Side-chain replacements in a minibinder against a putative Se/S carrier protein

The target was the putative Se/S carrier protein-like domain-containing protein from Syntrophomonadaceae.

Target sequence: MSKQLIKLDDYGLLTFSTTTQALKAEKVLHRSGAEYLVIPIPREISASCGLAVKTRLESLAAQRELLQNEQVRVEAAYHIRPQGKAWEVIPIE

Starting binder: SLSLRELIDELDIENGKHKEYAREMFKQVEKIIEDYKREKKKGKSSKEERVEKPLSALEDIAEEFEDEDNPREMEEIKSAMFSYVMREIRDLD

In silico complex, binder last:
Amino acid sequence: MSKQLIKLDDYGLLTFSTTTQALKAEKVLHRSGAEYLVIPIPREISASCGLAVKTRLESLAAQRELLQNEQVRVEAAYHIRPQGKAWEVIPIE
Amino acid sequence: SLSLRELIDELDIENGKHKEYAREMFKQVEKIIEDYKREKKKGKSSKEERVEKPLSALEDIAEEFEDEDNPREMEEIKSAMFSYVMREIRDLD
Repeated sequence: MSKQLIKLDDYGLLTFSTTTQALKAEKVLHRSGAEYLVIPIPREISASCGLAVKTRLESLAAQRELLQNEQVRVEAAYHIRPQGKAWEVIPIE
Repeated sequence: SLSLRELIDELDIENGKHKEYAREMFKQVEKIIEDYKREKKKGKSSKEERVEKPLSALEDIAEEFEDEDNPREMEEIKSAMFSYVMREIRDLD
């Protein structure tokens, strides 16, 4: 678990449709040696599952592709950064 | 690999209300991990059920300690606790 990633306030986020998909995602990313955290979905985001993957923005595309190749469905992807006391949420296509 | 105590130290929390929040989260995280081990051994629950219910307890604590003046630090603490629980669950499986 990366302490630097815990404190990172400009990052990529992947969401999932179910807890089962989020757990599968975590296993795949861990096995690959990826740097990630499993976190609660930010309150600013409406999603089907309350768990999300936090990752460095520059790693998001590669992690999304890896998950797709491993048959894990990513619901949505976002760029998260500070906005005052809250978060700015920018969808990633 | 950080222990839970080391993780809390790395968050460098100076706000007294946030310190109390982190301590309550710490206690709950320890309980969640013990309960997960017990429920897994029983073999009657799904992994999804063993994850979702315990994590809602962390959300309840987060709601109790909600701080409009520094909501991002509150969210960082919650995310760190979720990530720690998820790592421990992953390692138990």

All structures and binding changes here came from computational predictions, and none was measured.

The first step combined E48Q and S79A, and its predicted consequence for complex formation was negligible, so the starting binder remained the template, the design to build on. Binder Gln48 kept the hydrogen bond to target Thr20 but left Thr19. Binder Ala79 only grazed target Ile39, which the serine had rested against.

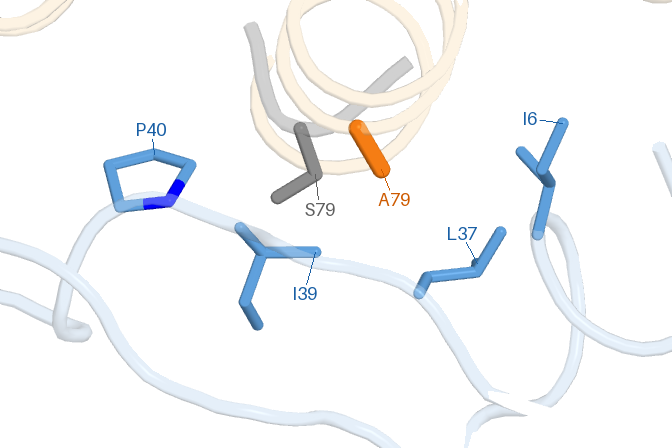
S79A near target Ile6, Leu37, Ile39 and Pro40, with the old side chain gray, the new one orange and target residues blue. The close-ups each come from a single predicted structure, whose polar contacts are dashed; the discussion ignores those that don't recur across predictions.

The E48N variant showed essentially unchanged predicted binding. The shorter asparagine gave up the glutamate's contacts with target Thr19 and Thr20. Either these mattered little, or new contacts, such as binder Leu55 against target Leu23, compensated.

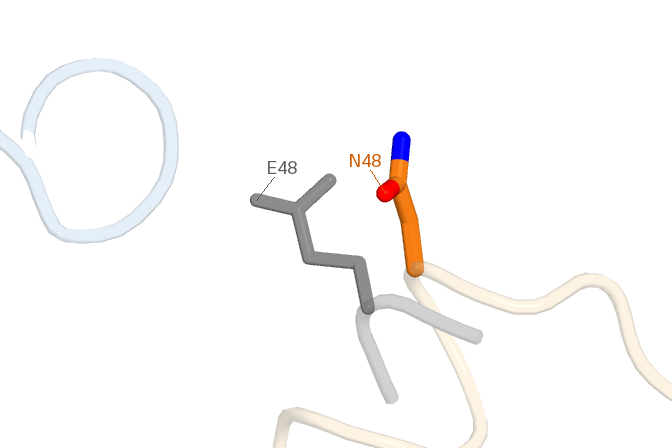
E48N, with the old binder overlaid on the new pose.

The binder bearing E52L was predicted to perform like the template. Leucine could not keep the glutamate's hydrogen bond to target Thr19, but lay against both Thr19 and Leu23, apparently an even trade of polar for hydrophobic contact.

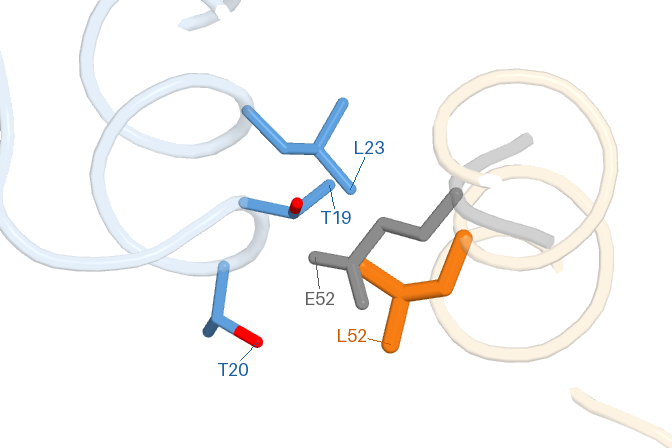
E52L near target Thr19, Thr20 and Leu23, with the old binder overlaid on the new pose.

Against the target, the R72T/A80T variant was predicted to perform worse than the template. Binder Arg72, on helix 4, had lain against target Pro82 and Trp87 and hydrogen-bonded to the Gly84 backbone, whereas threonine only brushed Trp87. Binder Thr80 also had less contact with target Ile6 than alanine had. Either replacement could have been responsible.

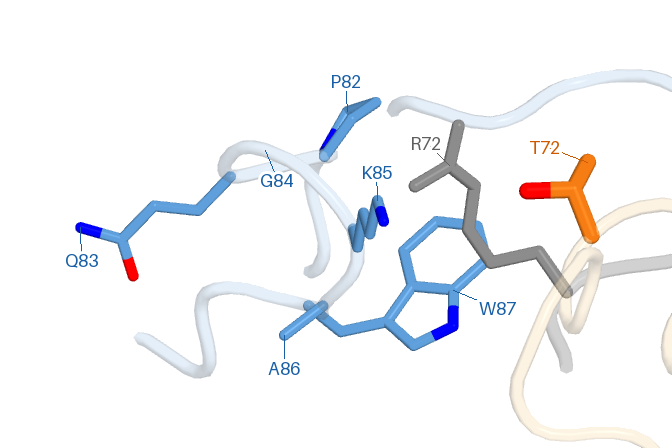
R72T beside the target stretch from Pro82 to Trp87.

V51L with E76I made no real difference to modelled complex formation. Binder position 51 stayed marginal to the interface. At binder position 76, a salt bridge to target Lys7 gave way to nonpolar contact with Trp87, which may have offset it.

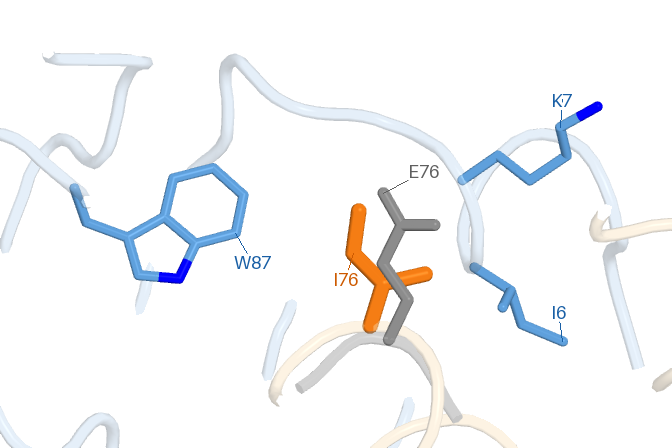
E76I near target Ile6, Lys7 and Trp87.

The R72E/E75R variant showed poorer predicted binding. Binder Glu72 lost the arginine's contacts and sat near target Asp9, while binder Arg75 still touched target Trp87 but approached Lys54. Both new side chains thus faced like charges, so repulsion plausibly added to the cost of the lost contacts.

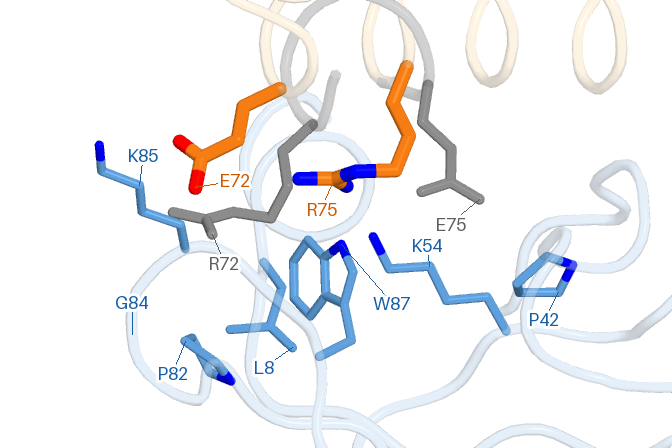
R72E and E75R near target Lys54, Pro82, Gly84 and Trp87.

The binder bearing S79Q and Y84V roughly matched the template in the prediction. Binder Gln79 stayed against target Ile39 and added a hydrogen bond to Lys54, while binder Val84 touched target Met1 as tyrosine had. The extra hydrogen bond did not translate into a gain for the pair.

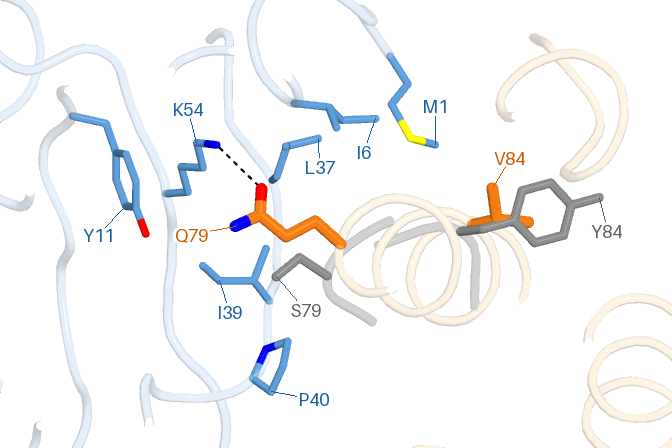
S79Q and Y84V near target Met1, Ile39 and Lys54.

The L7G variant performed on par with the template in the model. Removing this helix 1 side chain ended its contact with target Met1, which suggested that the contact contributed little.

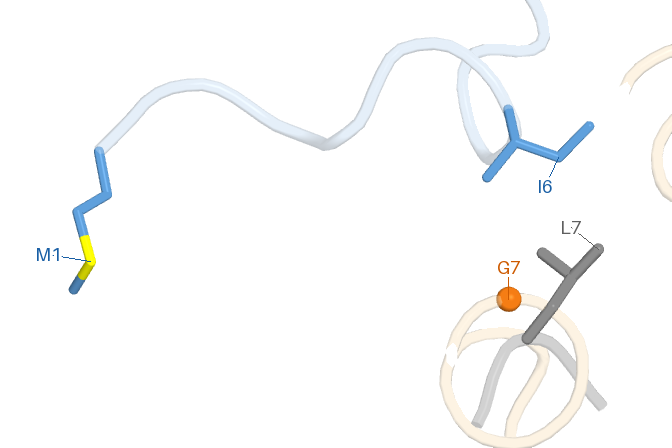
L7G near target Met1 and Ile6.

For R90I, the predicted consequence was a large loss in binding. Binder Arg90, on helix 4, had lain against target Glu26 and His30, forming a salt bridge to Glu26 and a hydrogen bond to Tyr36. Isoleucine, short and uncharged, merely touched Glu26. Binder Arg87 picked up the salt bridge and the contact with target His30 without rescuing the design, suggesting that the arginine's placement mattered along with its charge.

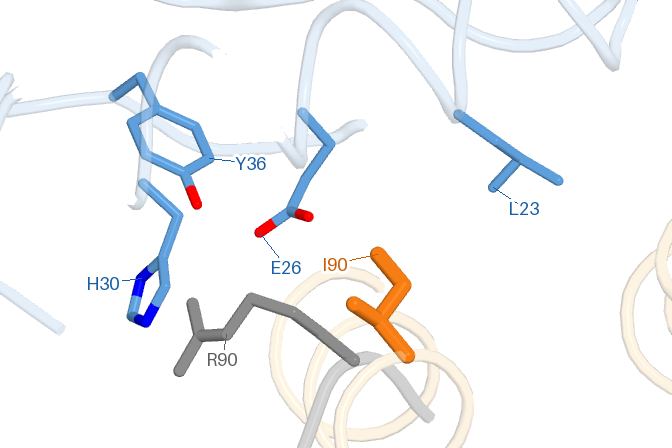
R90I near target Leu23, Glu26, His30 and Tyr36.

The R72S/R90L variant showed far poorer predicted binding. Binder Ser72 made no lasting target contact, and binder Leu90 touched target Glu26 without the arginine's polar bonds. Given the previous step, position 90 could have explained much of the drop, leaving the serine's share unknown.

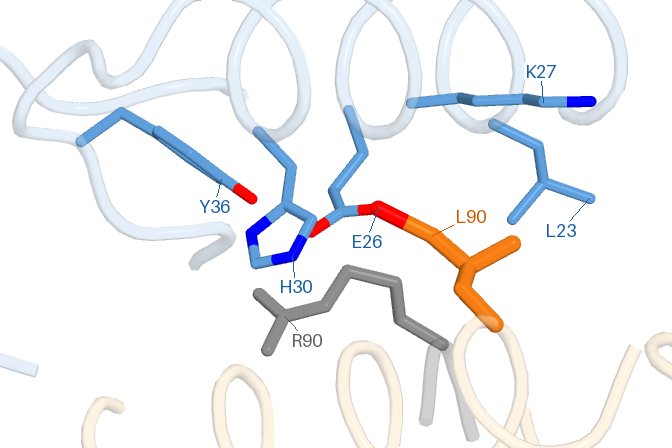
R90L near target Glu26, Lys27, His30 and Tyr36.

The binder bearing E48D was predicted to perform like the template. Aspartate kept the charge but no longer reached target Thr19 or Thr20, another sign that the glutamate's contacts there were dispensable.

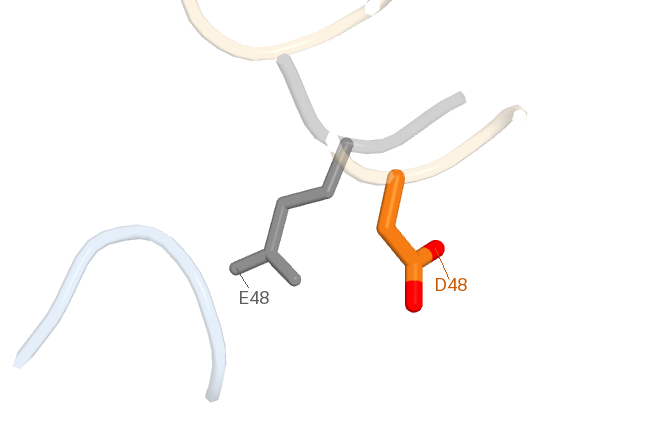
E48D, with the old binder overlaid on the new pose.

Against the target, the Q28E/E75D variant came out level with the template in the model. Binder position 28, on helix 2, engaged the target neither before nor after. Binder Asp75 kept the hydrogen bond to target Trp87, losing both the packing against it and the proximity to negatively charged Glu44, effects that may have cancelled.

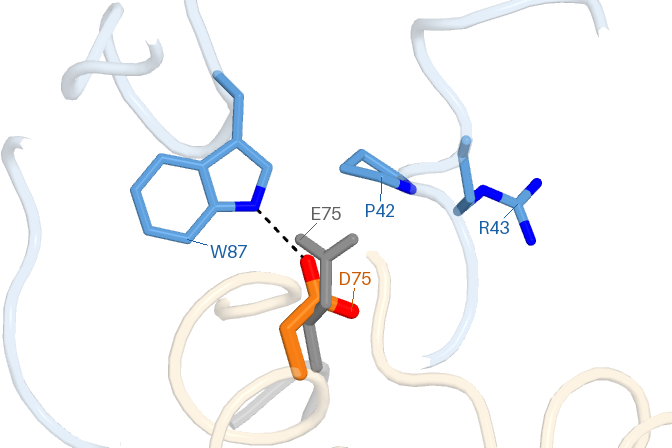
E75D near target Pro42, Arg43 and Trp87.

K47Y with R72W brought a loss in predicted complex formation. Binder Tyr47 only skimmed target Leu23, where lysine had rested. Binder Trp72 spread over target Asp9, Pro82, Ala86 and Trp87 but lacked the hydrogen bond to the Gly84 backbone. Bulk may have been a poor substitute for arginine's hydrogen bonding, although the two replacements were not tested separately.

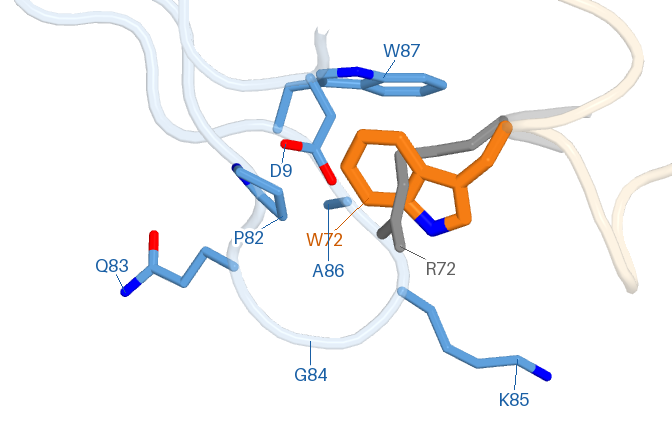
R72W near target Asp9 and the stretch from Pro82 to Trp87.

The L7R/E75D variant showed about the same predicted binding as the template. Binder Arg7 left target Met1 and only grazed Leu37. This time binder Asp75 retained all the glutamate's contacts, including those with target Trp87, so either acid seemed to serve.

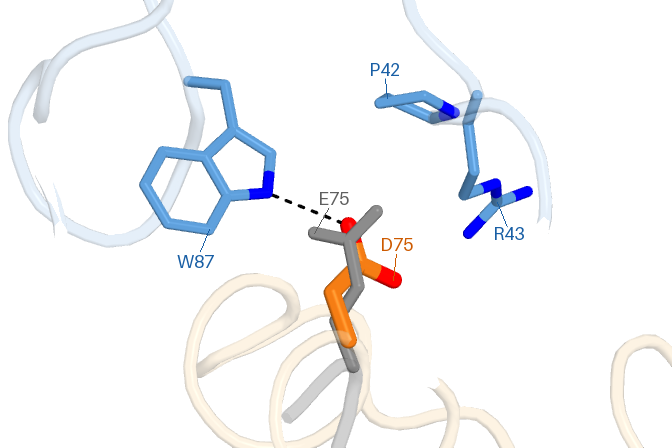
E75D beside target Pro42, Arg43 and Trp87.

The binder bearing L55I and E59F outperformed the template in the prediction, and both replacements were carried forward. On binder helix 3, Ile55 rested on target Leu51 as leucine had. Binder Glu59 had hardly reached target Pro40, whereas phenylalanine settled against target Gly50 and Leu51. Glycine leaves room for a flat ring and leucine offers a hydrophobic partner, so this packing was a plausible source of the gain, though neither replacement was tried alone.

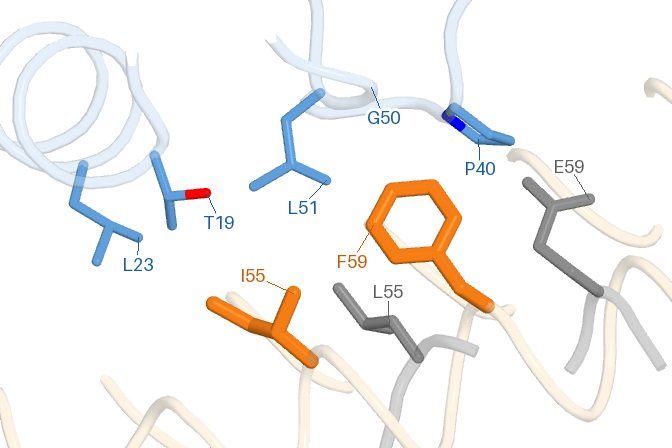
L55I and E59F near target Thr19, Leu23, Pro40, Gly50 and Leu51.

On the new template, D12Q made no appreciable difference to predicted complex formation. This binder loop residue lost its salt bridge to target Lys3. Salt bridges often contribute little when water competes for the charges, which may have applied here.

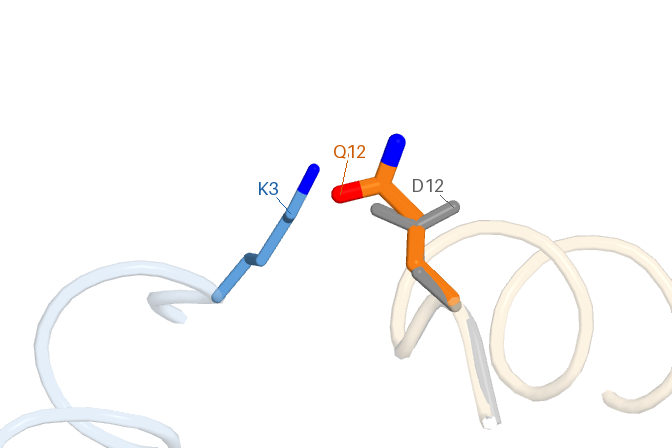
D12Q near target Lys3.

The S83V variant showed practically unchanged modelled binding. Binder Ser83 had touched target Met1 and hydrogen-bonded to the Val38 backbone through both its own backbone and its hydroxyl. Valine instead leaned on target Leu37, perhaps recovering through hydrophobic contact what it had given up.

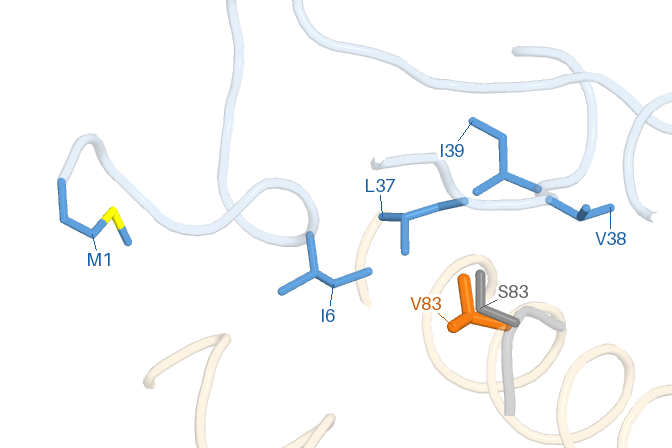
S83V near target Met1, Leu37, Val38 and Ile39.

The binder bearing Y84R was predicted to perform like the template. Arginine only brushed target Met1, where tyrosine had packed, again suggesting that the target's first residue offered little grip.

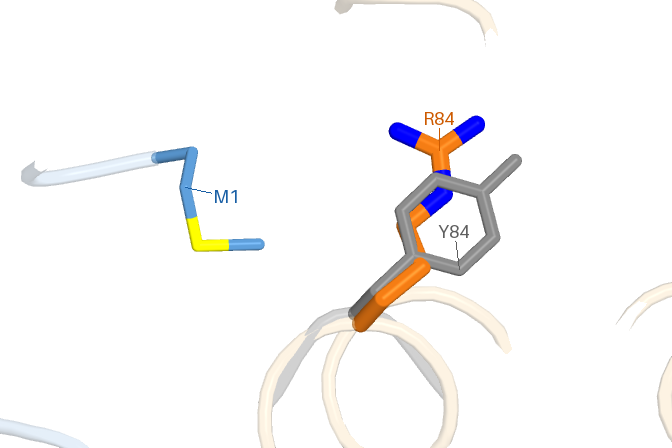
Y84R near target Met1.

Against the target, the M86T variant was predicted to perform better than the template, and replaced it. Binder Met86 had touched target Val38, while threonine met both Val38 and Leu23. Its compact, branched side chain may have fitted better between the target's strand and helix, and no hydrogen bond from its hydroxyl appeared.

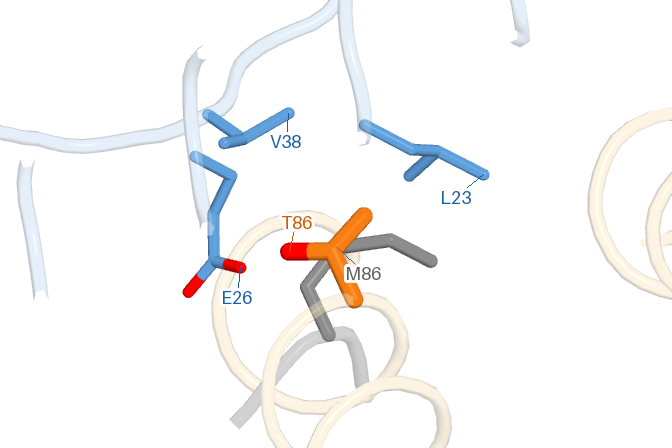
M86T near target Leu23, Glu26 and Val38.

The best design overall carried L55I, E59F and M86T. It had a confidently modelled interface and far better predicted binding than the starting binder.

Final binder: SLSLRELIDELDIENGKHKEYAREMFKQVEKIIEDYKREKKKGKSSKEERVEKPISALFDIAEEFEDEDNPREMEEIKSAMFSYVTREIRDLD

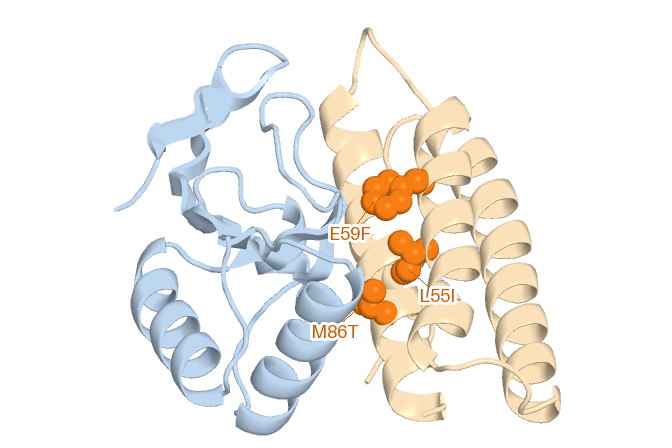
The final complex, with the target pale blue, the binder pale orange and the side chains from L55I, E59F and M86T as orange spheres.

The predictions favored a binder with an arginine toward each end of helix 4 and snug packing in between. The clearest requirement was binder Arg90, facing target Glu26 and His30. Binder Arg72, which finally hydrogen-bonded to the target backbone from Gly84 to Ala86, also looked worth keeping: every variant lacking it fared worse, although each carried a second replacement.

Between them, the predictions favored binder Ile55 with aromatic Phe59 over the target patch around Pro40, Gly50 and Leu51, which binder Phe82 also covered, though it was never varied. They preferred compact threonine to methionine at binder position 86, against target Leu23 and Val38, and accepted either acid at binder position 75, beside target Trp87. Binder positions 7, 12, 48, 52, 83 and 84 tolerated the replacements tried without benefiting. The things to avoid were an aliphatic residue in place of binder Arg90 and, less certainly, removing Arg72 or placing like charges beside target Asp9 and Lys54.